Side-chain replacements in a minibinder for Rhizobium DnaK

The target, from the Rhizobium molecular chaperone DnaK: MNIVEIKTELEDRRRGLEKRLAMIDSDLGQELDDDSSDRAIETENDEVLIGLERSGREELKAILSALDRIEKGDFGRCVLCGGDIGEPRLAALPFTPYCVECARETAKA

The starting binder, 67 residues long: SLPEEFMAKARKMPGNPRLQSYYAYVSMYYNQYKKLIKDGDDDAAKEVIDMISKDIELLIRRIKKLQ

The predicted pose of the binder on its target:
Amino acid sequence: MNIVEIKTELEDRRRGLEKRLAMIDSDLGQELDDDSSDRAIETENDEVLIGLERSGREELKAILSALDRIEKGDFGRCVLCGGDIGEPRLAALPFTPYCVECARETAKA
Amino acid sequence: SLPEEFMAKARKMPGNPRLQSYYAYVSMYYNQYKKLIKDGDDDAAKEVIDMISKDIELLIRRIKKLQ
């Protein structure tokens, strides 16, 4: 398992995501200020931006948690069972905390 | 598919840097989704597509608003 490459990829994803969140925050602030609240009909656009912000913050939380596991030496171990997360799975989902088996059990819920 | 629909629409608006940023995001995860399907890891593929599906729906609504 190449931890350095995975850490680099996670950091790249973090930077791109932080840029997207900053653009969303700017868009939300600009729309509110520009309209002085007289365009209540733009509620649908605000809902879209709020939804994208919420989704992006959840992804950022997952990325930061994965980087924390790298720093603590826990990366690559499933947080539920302690077993190894396979390298092919980590290549596709570097921020996943679950092995395949536990991911299946969580999806059944 | 919704990912392909969004990417096709975003390519028609190259002067919009916010949409181009989301094009890169969707393209990356959609390519990973397709690879996971090919490799037989259906659970991870579902995780990836579920993660981006809500975003894609929101983004398609935003494109309609810009037109």
């Amino acid at each position: 398992m190449n931890i350095v490459e995975i850490k680099t990829e996670l950091e790249d994803r973090r930077r791109g995501l932080e840029k997207r969140l900053a653009m969303i925050d700017s868009d939300l602030g600009q729309e509110l200020d520009d309209d002085s609240s007289d365009r209540a009909i733009e509620t649908e656009n605000d809902e879209v931006l709020i939804g994208l912000e919420r989704s992006g913050r959840e992804e950022l939380k997952a990325i930061l948690s994965a980087l924390d596991r790298i720093e603590k030496g826990d990366f690559g171990r499933c947080v539920l069972c302690g077993g190894d997360i396979g390298e092919p799975r980590l290549a596709a989902l570097p921020f996943t905390p679950y092995c395949v088996e536990c991911a299946r059990e969580t999806a059944k819920a | 598919s919704l990912p392909e629909e969004f990417m096709a629409k975003a390519r028609k608006m190259p002067g919009n840097p916010r949409l181009q940023s989301y094009y890169a995001y969707v393209s990356m995860y959609y390519n990973q989704y397709k690879k996971l399907i090919k490799d037989g890891d259906d659970d991870a593929a579902k995780e990836v597509i579920d993660m981006i599906s809500k975003d894609i729906e929101l983004l398609i609504r935003r494109i309609k608003k810009l037109q």

The site on the target is mostly helical. It offers nonpolar surface at Met23, Ile24, Val48, Leu49 and Leu52, and again at Pro88, Ala92 and the loop residues Leu93 and Phe95. Its charged residues include Arg13, Arg20, Asp27, Glu44, Glu59, Arg89 and Arg104. The binder meets this surface with its second and third helices. Every structure and outcome here is a computational prediction, and none is an experimental measurement.

1. Problem: What happens when we change arginine 18 to leucine in the binder's second helix? Solution: The replacement is predicted to be beneficial, giving a new best design so far. Arg18 lies against target Met23 and forms a salt bridge with target Asp27. Leu18 gives up the bridge and settles against target Met23 and Ile24. Covering these nonpolar side chains is probably worth more than an ion pair that must compete with water.

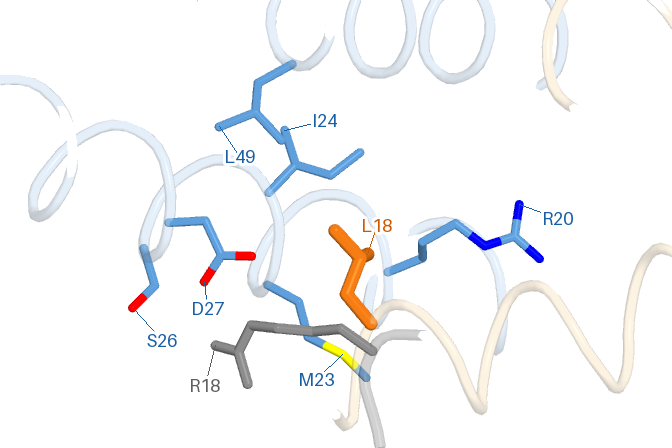
Arginine 18 to leucine, with the old side chain in gray, the new one in orange and target residues, including Met23, Ile24 and Asp27, in blue. In every panel, a dashed line is a polar contact in that particular model; the discussion ignores those that don't recur across predictions.

2. Problem: With Leu18 in place, what follows from changing methionine 28 to tyrosine, leucine 36 to methionine and lysine 65 to tryptophan? Solution: The variant comes out far behind in the prediction. Beforehand, Met28 and Leu36 in the second helix touch target Arg13 and Ala92 respectively, and Lys65 in the third touches target Asn45. Afterward, the binder cannot be placed reliably. The added rings may crowd the interface, but no single replacement can be blamed.

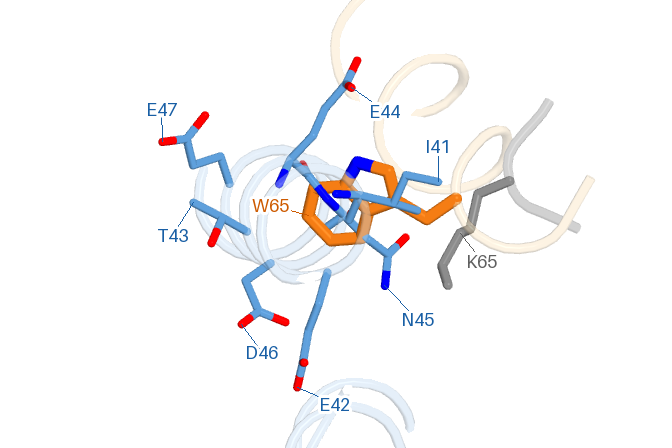
Lysine 65 to tryptophan, laid onto the earlier design's pose near target Ile41, Glu44 and Asn45.

3. Problem: How does the binder fare if we change serine 21 to tyrosine, tyrosine 22 to valine and arginine 61 to methionine? Solution: Together they are predicted to diminish binding sharply. In the best design so far, Ser21 hydrogen-bonds to target Arg20, Tyr22 rests on target Arg20 and Leu52, and Arg61 leans on target Val48. The variant yields no trustworthy arrangement, and this round alone cannot separate the three effects.

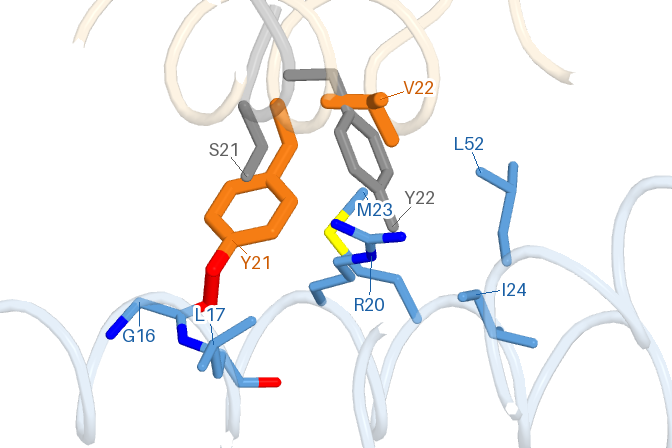
Serine 21 to tyrosine and tyrosine 22 to valine, near target Arg20, Met23, Ile24 and Leu52.

4. Problem: What about leucine 58 to phenylalanine, in the binder's third helix? Solution: This is predicted to be strongly deleterious. Leu58 fits against target Val48, Gly51 and Leu52, whereas the Phe58 variant has no dependable position on the target. Glycine leaves a shallow hollow on a helix, and a branched leucine plausibly fills it better than a broad, rigid ring.

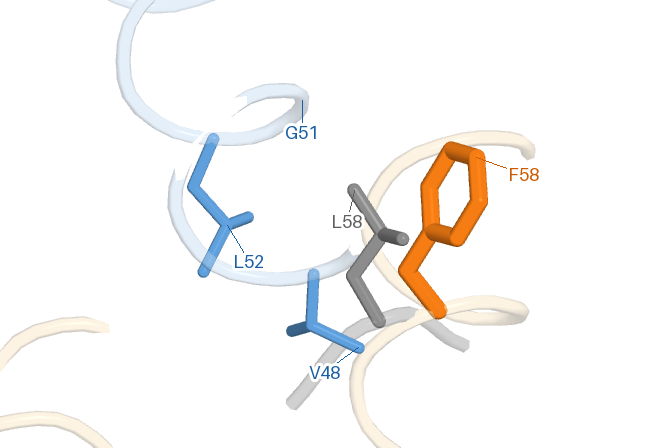
Leucine 58 to phenylalanine, facing target Val48, Gly51 and Leu52.

5. Problem: What does tyrosine 22 to valine do by itself? Solution: It is predicted to destabilize the complex greatly. The binder's Tyr22 spans target Arg20 and Leu52, and with Val22 the docking becomes uncertain. Valine is nonpolar but probably too short to cover that span, and its branching near the backbone suits helices poorly. This replacement could be enough to account for round 3.

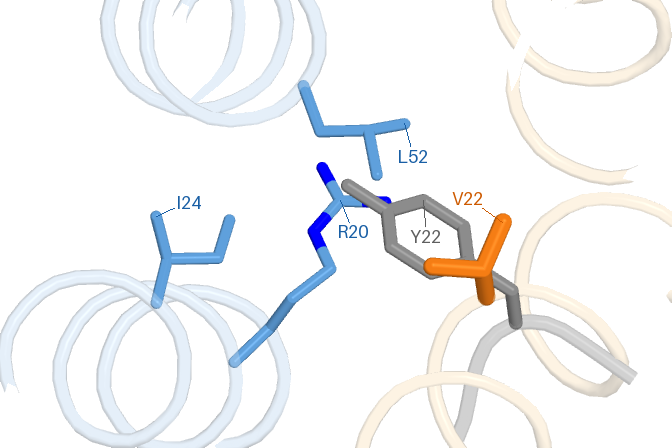
Tyrosine 22 to valine, beside target Arg20, Ile24 and Leu52.

6. Problem: Where does leucine 58 to tryptophan leave the design? Solution: It falls far behind in the prediction. The fit of Leu58 against target Val48, Gly51 and Leu52 gives way to a complex too uncertain to interpret. Taken with round 4, this suggests that the spot has little room for an aromatic side chain, however hydrophobic.

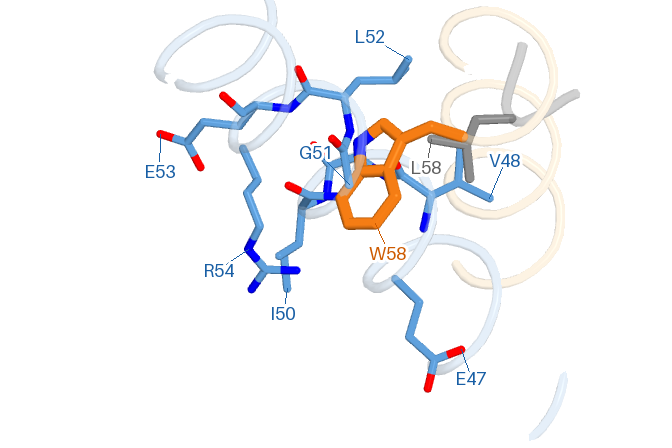
Leucine 58 to tryptophan, overlaid on the earlier design's pose by target Val48, Gly51 and Leu52.

7. Problem: Suppose we change proline 17 to tyrosine, tyrosine 25 to aspartate and leucine 59 to tyrosine: what then? Solution: The combination is predicted to diminish binding. Tyr17 makes fuller contact with target Met23, and Tyr59 stays on target Leu52. Asp25 trades the ring's packing against target Arg20 for salt bridges to target Arg13 and Arg20, but sits near the like charge of target Glu59. Binder Tyr22 and Met28 also lose their packing against those arginines. Repulsion and lost packing may outweigh the bridges, though each replacement's share is unknown.

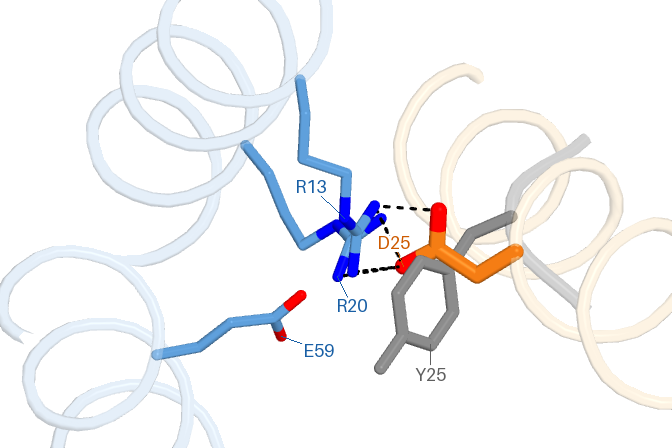
Tyrosine 25 to aspartate, among target Arg13, Arg20 and Glu59.

8. Problem: How does the design respond to tyrosine 22 to aspartate? Solution: The replacement is predicted to be deleterious. Asp22 forms a salt bridge with target Arg20, but the ring's packing against that residue and target Leu52 disappears, as does the hydrogen bond from binder Ser21. The setback is smaller than with valine, so the charge pair may partly compensate for the missing ring.

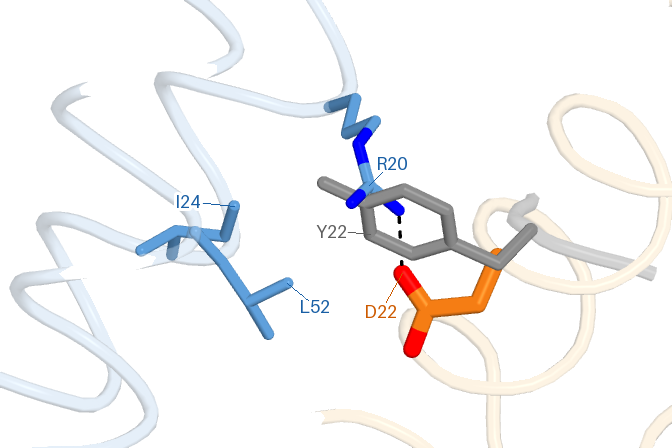
Tyrosine 22 to aspartate, with target Arg20, Ile24 and Leu52.

9. Problem: What is the effect of glutamate 47 to asparagine, in the binder's third helix? Solution: The variant comes out behind in the prediction. Binder Glu47 forms a salt bridge with target Arg89 and lies along target Leu93, while Asn47 only grazes them. Being shorter and uncharged, asparagine seems to lack both the reach and the attraction that suit this position.

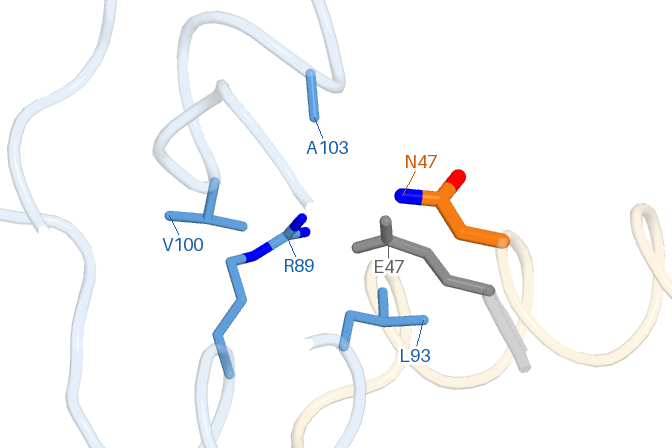
Glutamate 47 to asparagine, near target Arg89 and Leu93.

10. Problem: Further along that helix, what comes of aspartate 55 to glycine? Solution: This is predicted to destabilize the complex. Binder Asp55 touches target Leu52 and hydrogen-bonds to target Ser55. Gly55 loses the bond and scarcely reaches the leucine. The cost may come from the missing side chain, from glycine's tendency to loosen a helix, or from both.

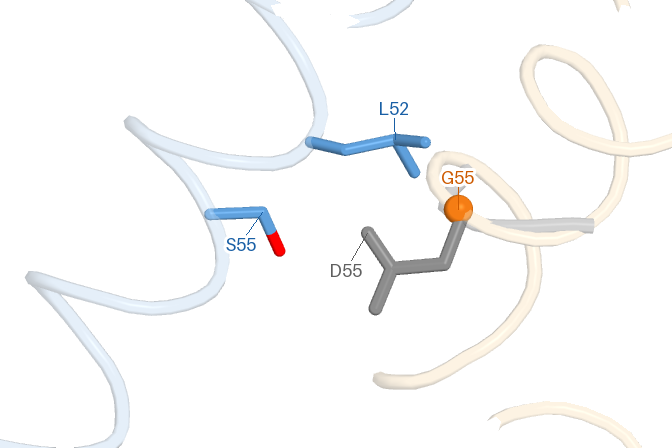
Aspartate 55 to glycine, opposite target Leu52 and Ser55.

11. Problem: What if we change serine 21 to threonine, tyrosine 22 to lysine and leucine 59 to glutamine? Solution: The set is predicted to be highly deleterious. The original residues engage target Arg20 and Leu52, and no reliable complex emerges without them. Lys22 would put a positive charge by target Arg20, and Gln59 a polar group by target Leu52. Either could hurt, but neither is tested alone.

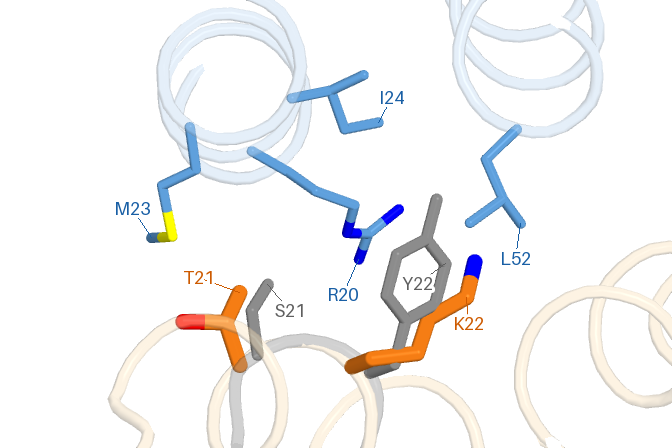
Tyrosine 22 to lysine and serine 21 to threonine, laid onto the earlier design's pose near target Arg20 and Leu52.

12. Problem: How do tyrosine 22 to aspartate, leucine 36 to lysine and glutamate 47 to tyrosine act together? Solution: They are predicted to diminish binding severely. They remove the ring that covers target Arg20 and Leu52, the leucine on target Ala92 and the acid paired with target Arg89, and the binder's placement is left unresolved. The loss exceeds that of Asp22 alone, so one or both of the other replacements likely add to it.

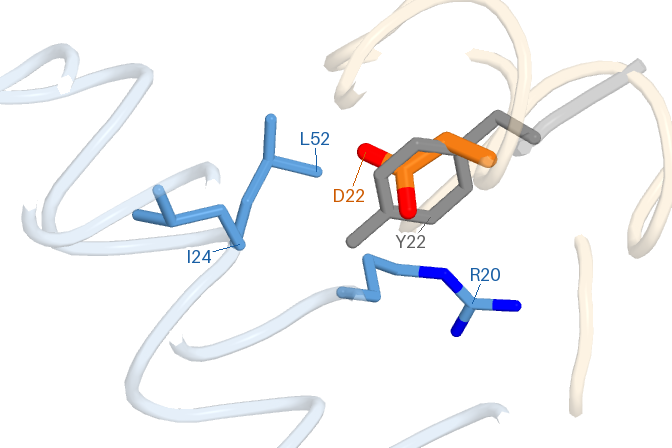
Tyrosine 22 to aspartate, superimposed on the earlier design's pose with target Arg20, Ile24 and Leu52.

13. Problem: What should we expect from proline 17 to lysine, in the binder's second helix? Solution: It is predicted to be neutral and is not carried forward. Proline and lysine alike only brush target Met23, which suggests that this position contributes little to the interface.

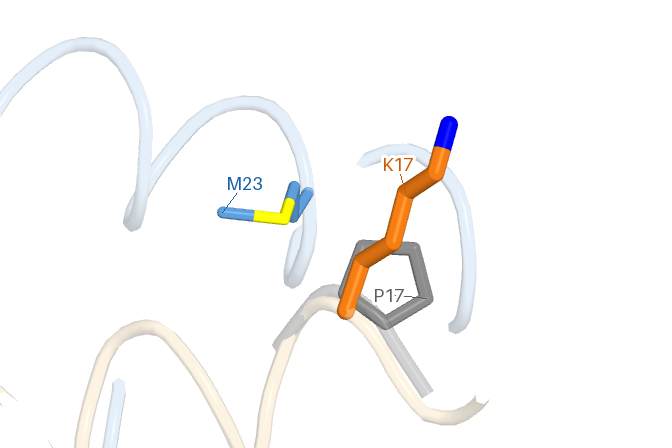
Proline 17 to lysine, next to target Met23.

14. Problem: How does leucine 59 to phenylalanine compare with the best design so far? Solution: The prediction puts it far behind. Both side chains rest on target Leu52. Elsewhere, binder Tyr29 gains a hydrogen bond to target Glu59, and binder Arg62 loses a salt bridge to target Glu31, a bridge also lost in the neutral round 13. These contacts do not explain so large a drop.

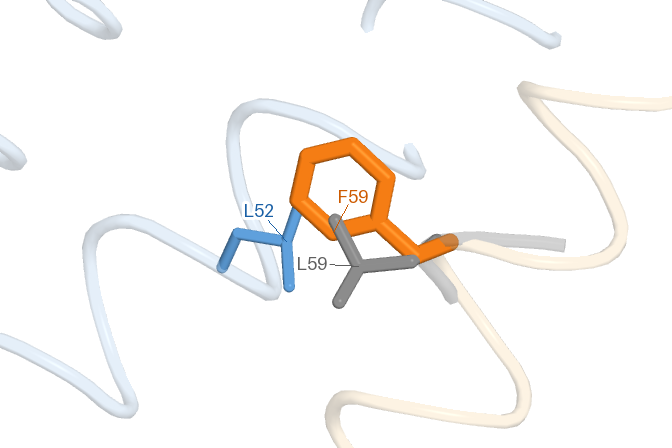
Leucine 59 to phenylalanine, beside target Leu52.

15. Problem: What happens with alanine 44 to threonine, in the binder's third helix? Solution: It is predicted to boost binding greatly, and the variant becomes the best design so far. Ala44 makes no consistent contact with the target, whereas Thr44 both hydrogen-bonds to target Arg89 and nestles against it. Binder Tyr29 also gains a hydrogen bond to target Glu59. Threonine's hydroxyl and methyl groups plausibly suit an arginine, with its polar tip and nonpolar stem.

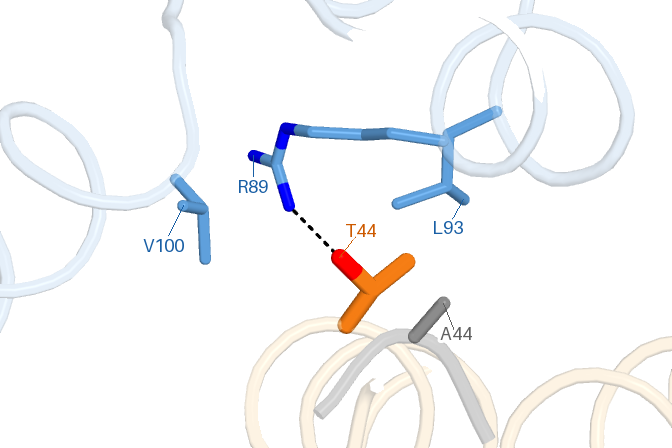
Alanine 44 to threonine, near target Arg89, Leu93 and Val100.

16. Problem: With Leu18 and Thr44 retained, what results from aspartate 41 to tyrosine, aspartate 55 to valine and lysine 65 to leucine? Solution: The trio is predicted to stabilize the complex, and all three join the best design so far. In a binder loop, Asp41 hardly reaches target Arg89 and Val100, while Tyr41 lies against target Pro88. Leu65 keeps the lysine's contact with target Asn45 and adds target Glu44. Val55 loses the hydrogen bond to target Ser55 and only skims target Leu52, so that bond appears dispensable here. The new packing may supply the gain, but the credit belongs to the group.

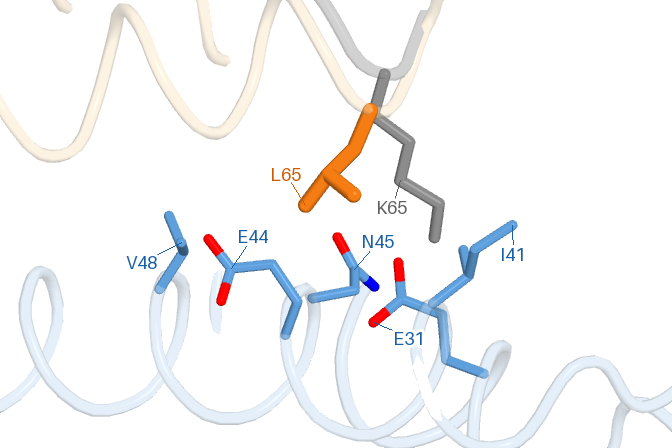
Lysine 65 to leucine, with target Glu44, Asn45 and their neighbors.

17. Problem: On this background, what does tyrosine 29 to lysine do in the binder's second helix? Solution: It is predicted to be deleterious. Tyr29 lies against target Arg13 and hydrogen-bonds to both it and target Glu59. Lys29 bonds instead to the backbone of target Ala92, while binder Tyr25, Met28 and Leu36 lose packing contacts. Tyrosine's hydroxyl can both donate and accept hydrogen bonds, which probably suits this oppositely charged pair better than a positive charge does.

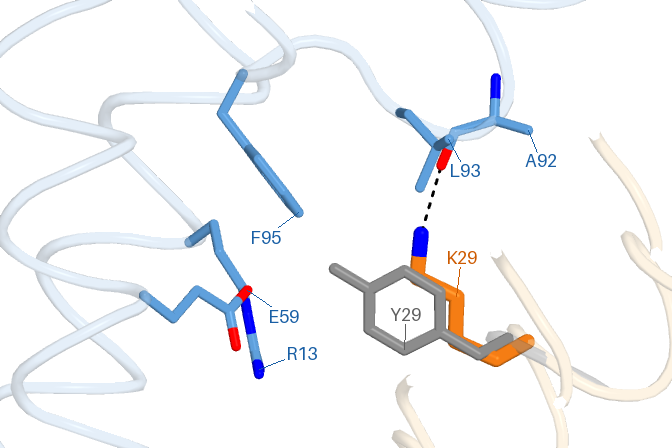
Tyrosine 29 to lysine, among target Arg13, Glu59 and Ala92.

18. Problem: What is the verdict on proline 17 to threonine, glutamate 47 to lysine and methionine 51 to glutamine? Solution: They are predicted to destabilize the complex markedly. Beforehand, binder Glu47 pairs with target Arg89, while Pro17 lightly touches target Met23 and Met51 just reaches target Leu93 and Phe95. The variant has no convincing placement. Reversing the charge beside the arginine is a reasonable suspect given round 9, although it is not isolated here.

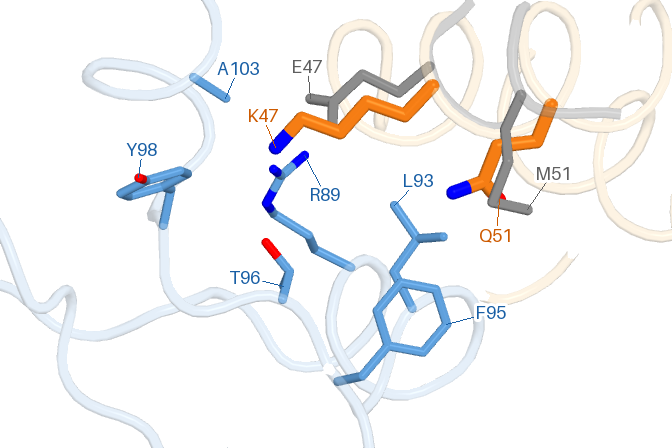
Glutamate 47 to lysine and methionine 51 to glutamine, laid onto the earlier design's pose near target Arg89, Leu93 and Phe95.

19. Problem: How does the binder fare with leucine 18 to lysine? Solution: It comes out behind in the prediction, so Leu18 stays. Lys18 keeps the contact with target Met23 and forms a salt bridge with target Asp27, but leaves target Ile24. This mirrors round 1 and supports the inference that nonpolar packing counts for more here than charge pairing.

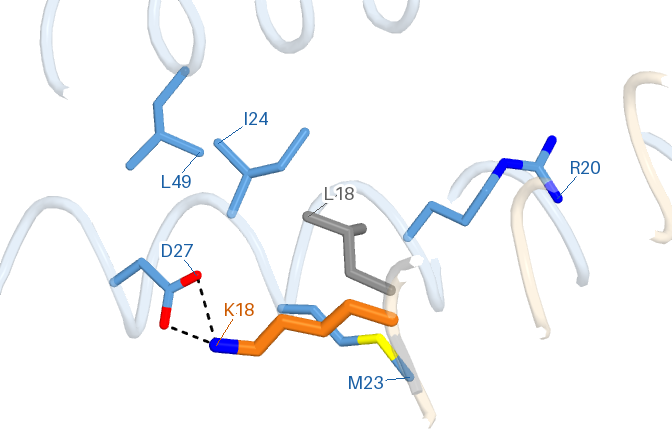
Leucine 18 to lysine, facing target Met23, Ile24 and Asp27.

The best design overall is that of round 16, which comes out far ahead of the start in the prediction and has a confidently modelled interface. It carries arginine 18 to leucine, aspartate 41 to tyrosine, alanine 44 to threonine, aspartate 55 to valine and lysine 65 to leucine.

Its sequence: SLPEEFMAKARKMPGNPLLQSYYAYVSMYYNQYKKLIKDGYDDTAKEVIDMISKVIELLIRRIKLLQ

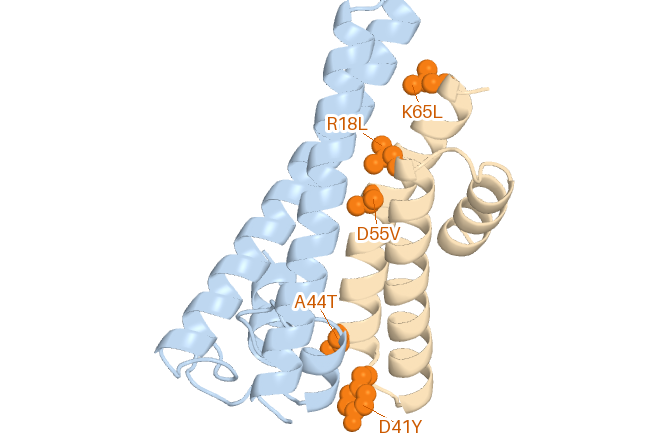
The whole final complex, with the target in pale blue, the binder in pale orange and the side chains that differ from the start as orange spheres.

What, then, does this target want from a binder? Around target Leu52, the predictions favor a tyrosine at binder position 22 and leucines at 58 and 59. Against target Met23 and Ile24, they favor leucine at position 18. Target Arg89 is best met by threonine at 44 and glutamate at 47, and target Arg13 and Glu59 by tyrosine at 29. Binder Tyr41, Val55 and Leu65 are favored as a set. The modelled salt bridges from binder Asp43 to target Arg104 and from binder Arg62 to target Asp27 persist, though no round tests them.

The predictions disfavor aromatic rings at binder positions 58 and 59, valine or aspartate at 22, glycine at 55, positive charges at 18 and 29, and loss of the acid at 47. They also argue against trading good packing for a salt bridge, an exchange that comes out behind at both 18 and 22.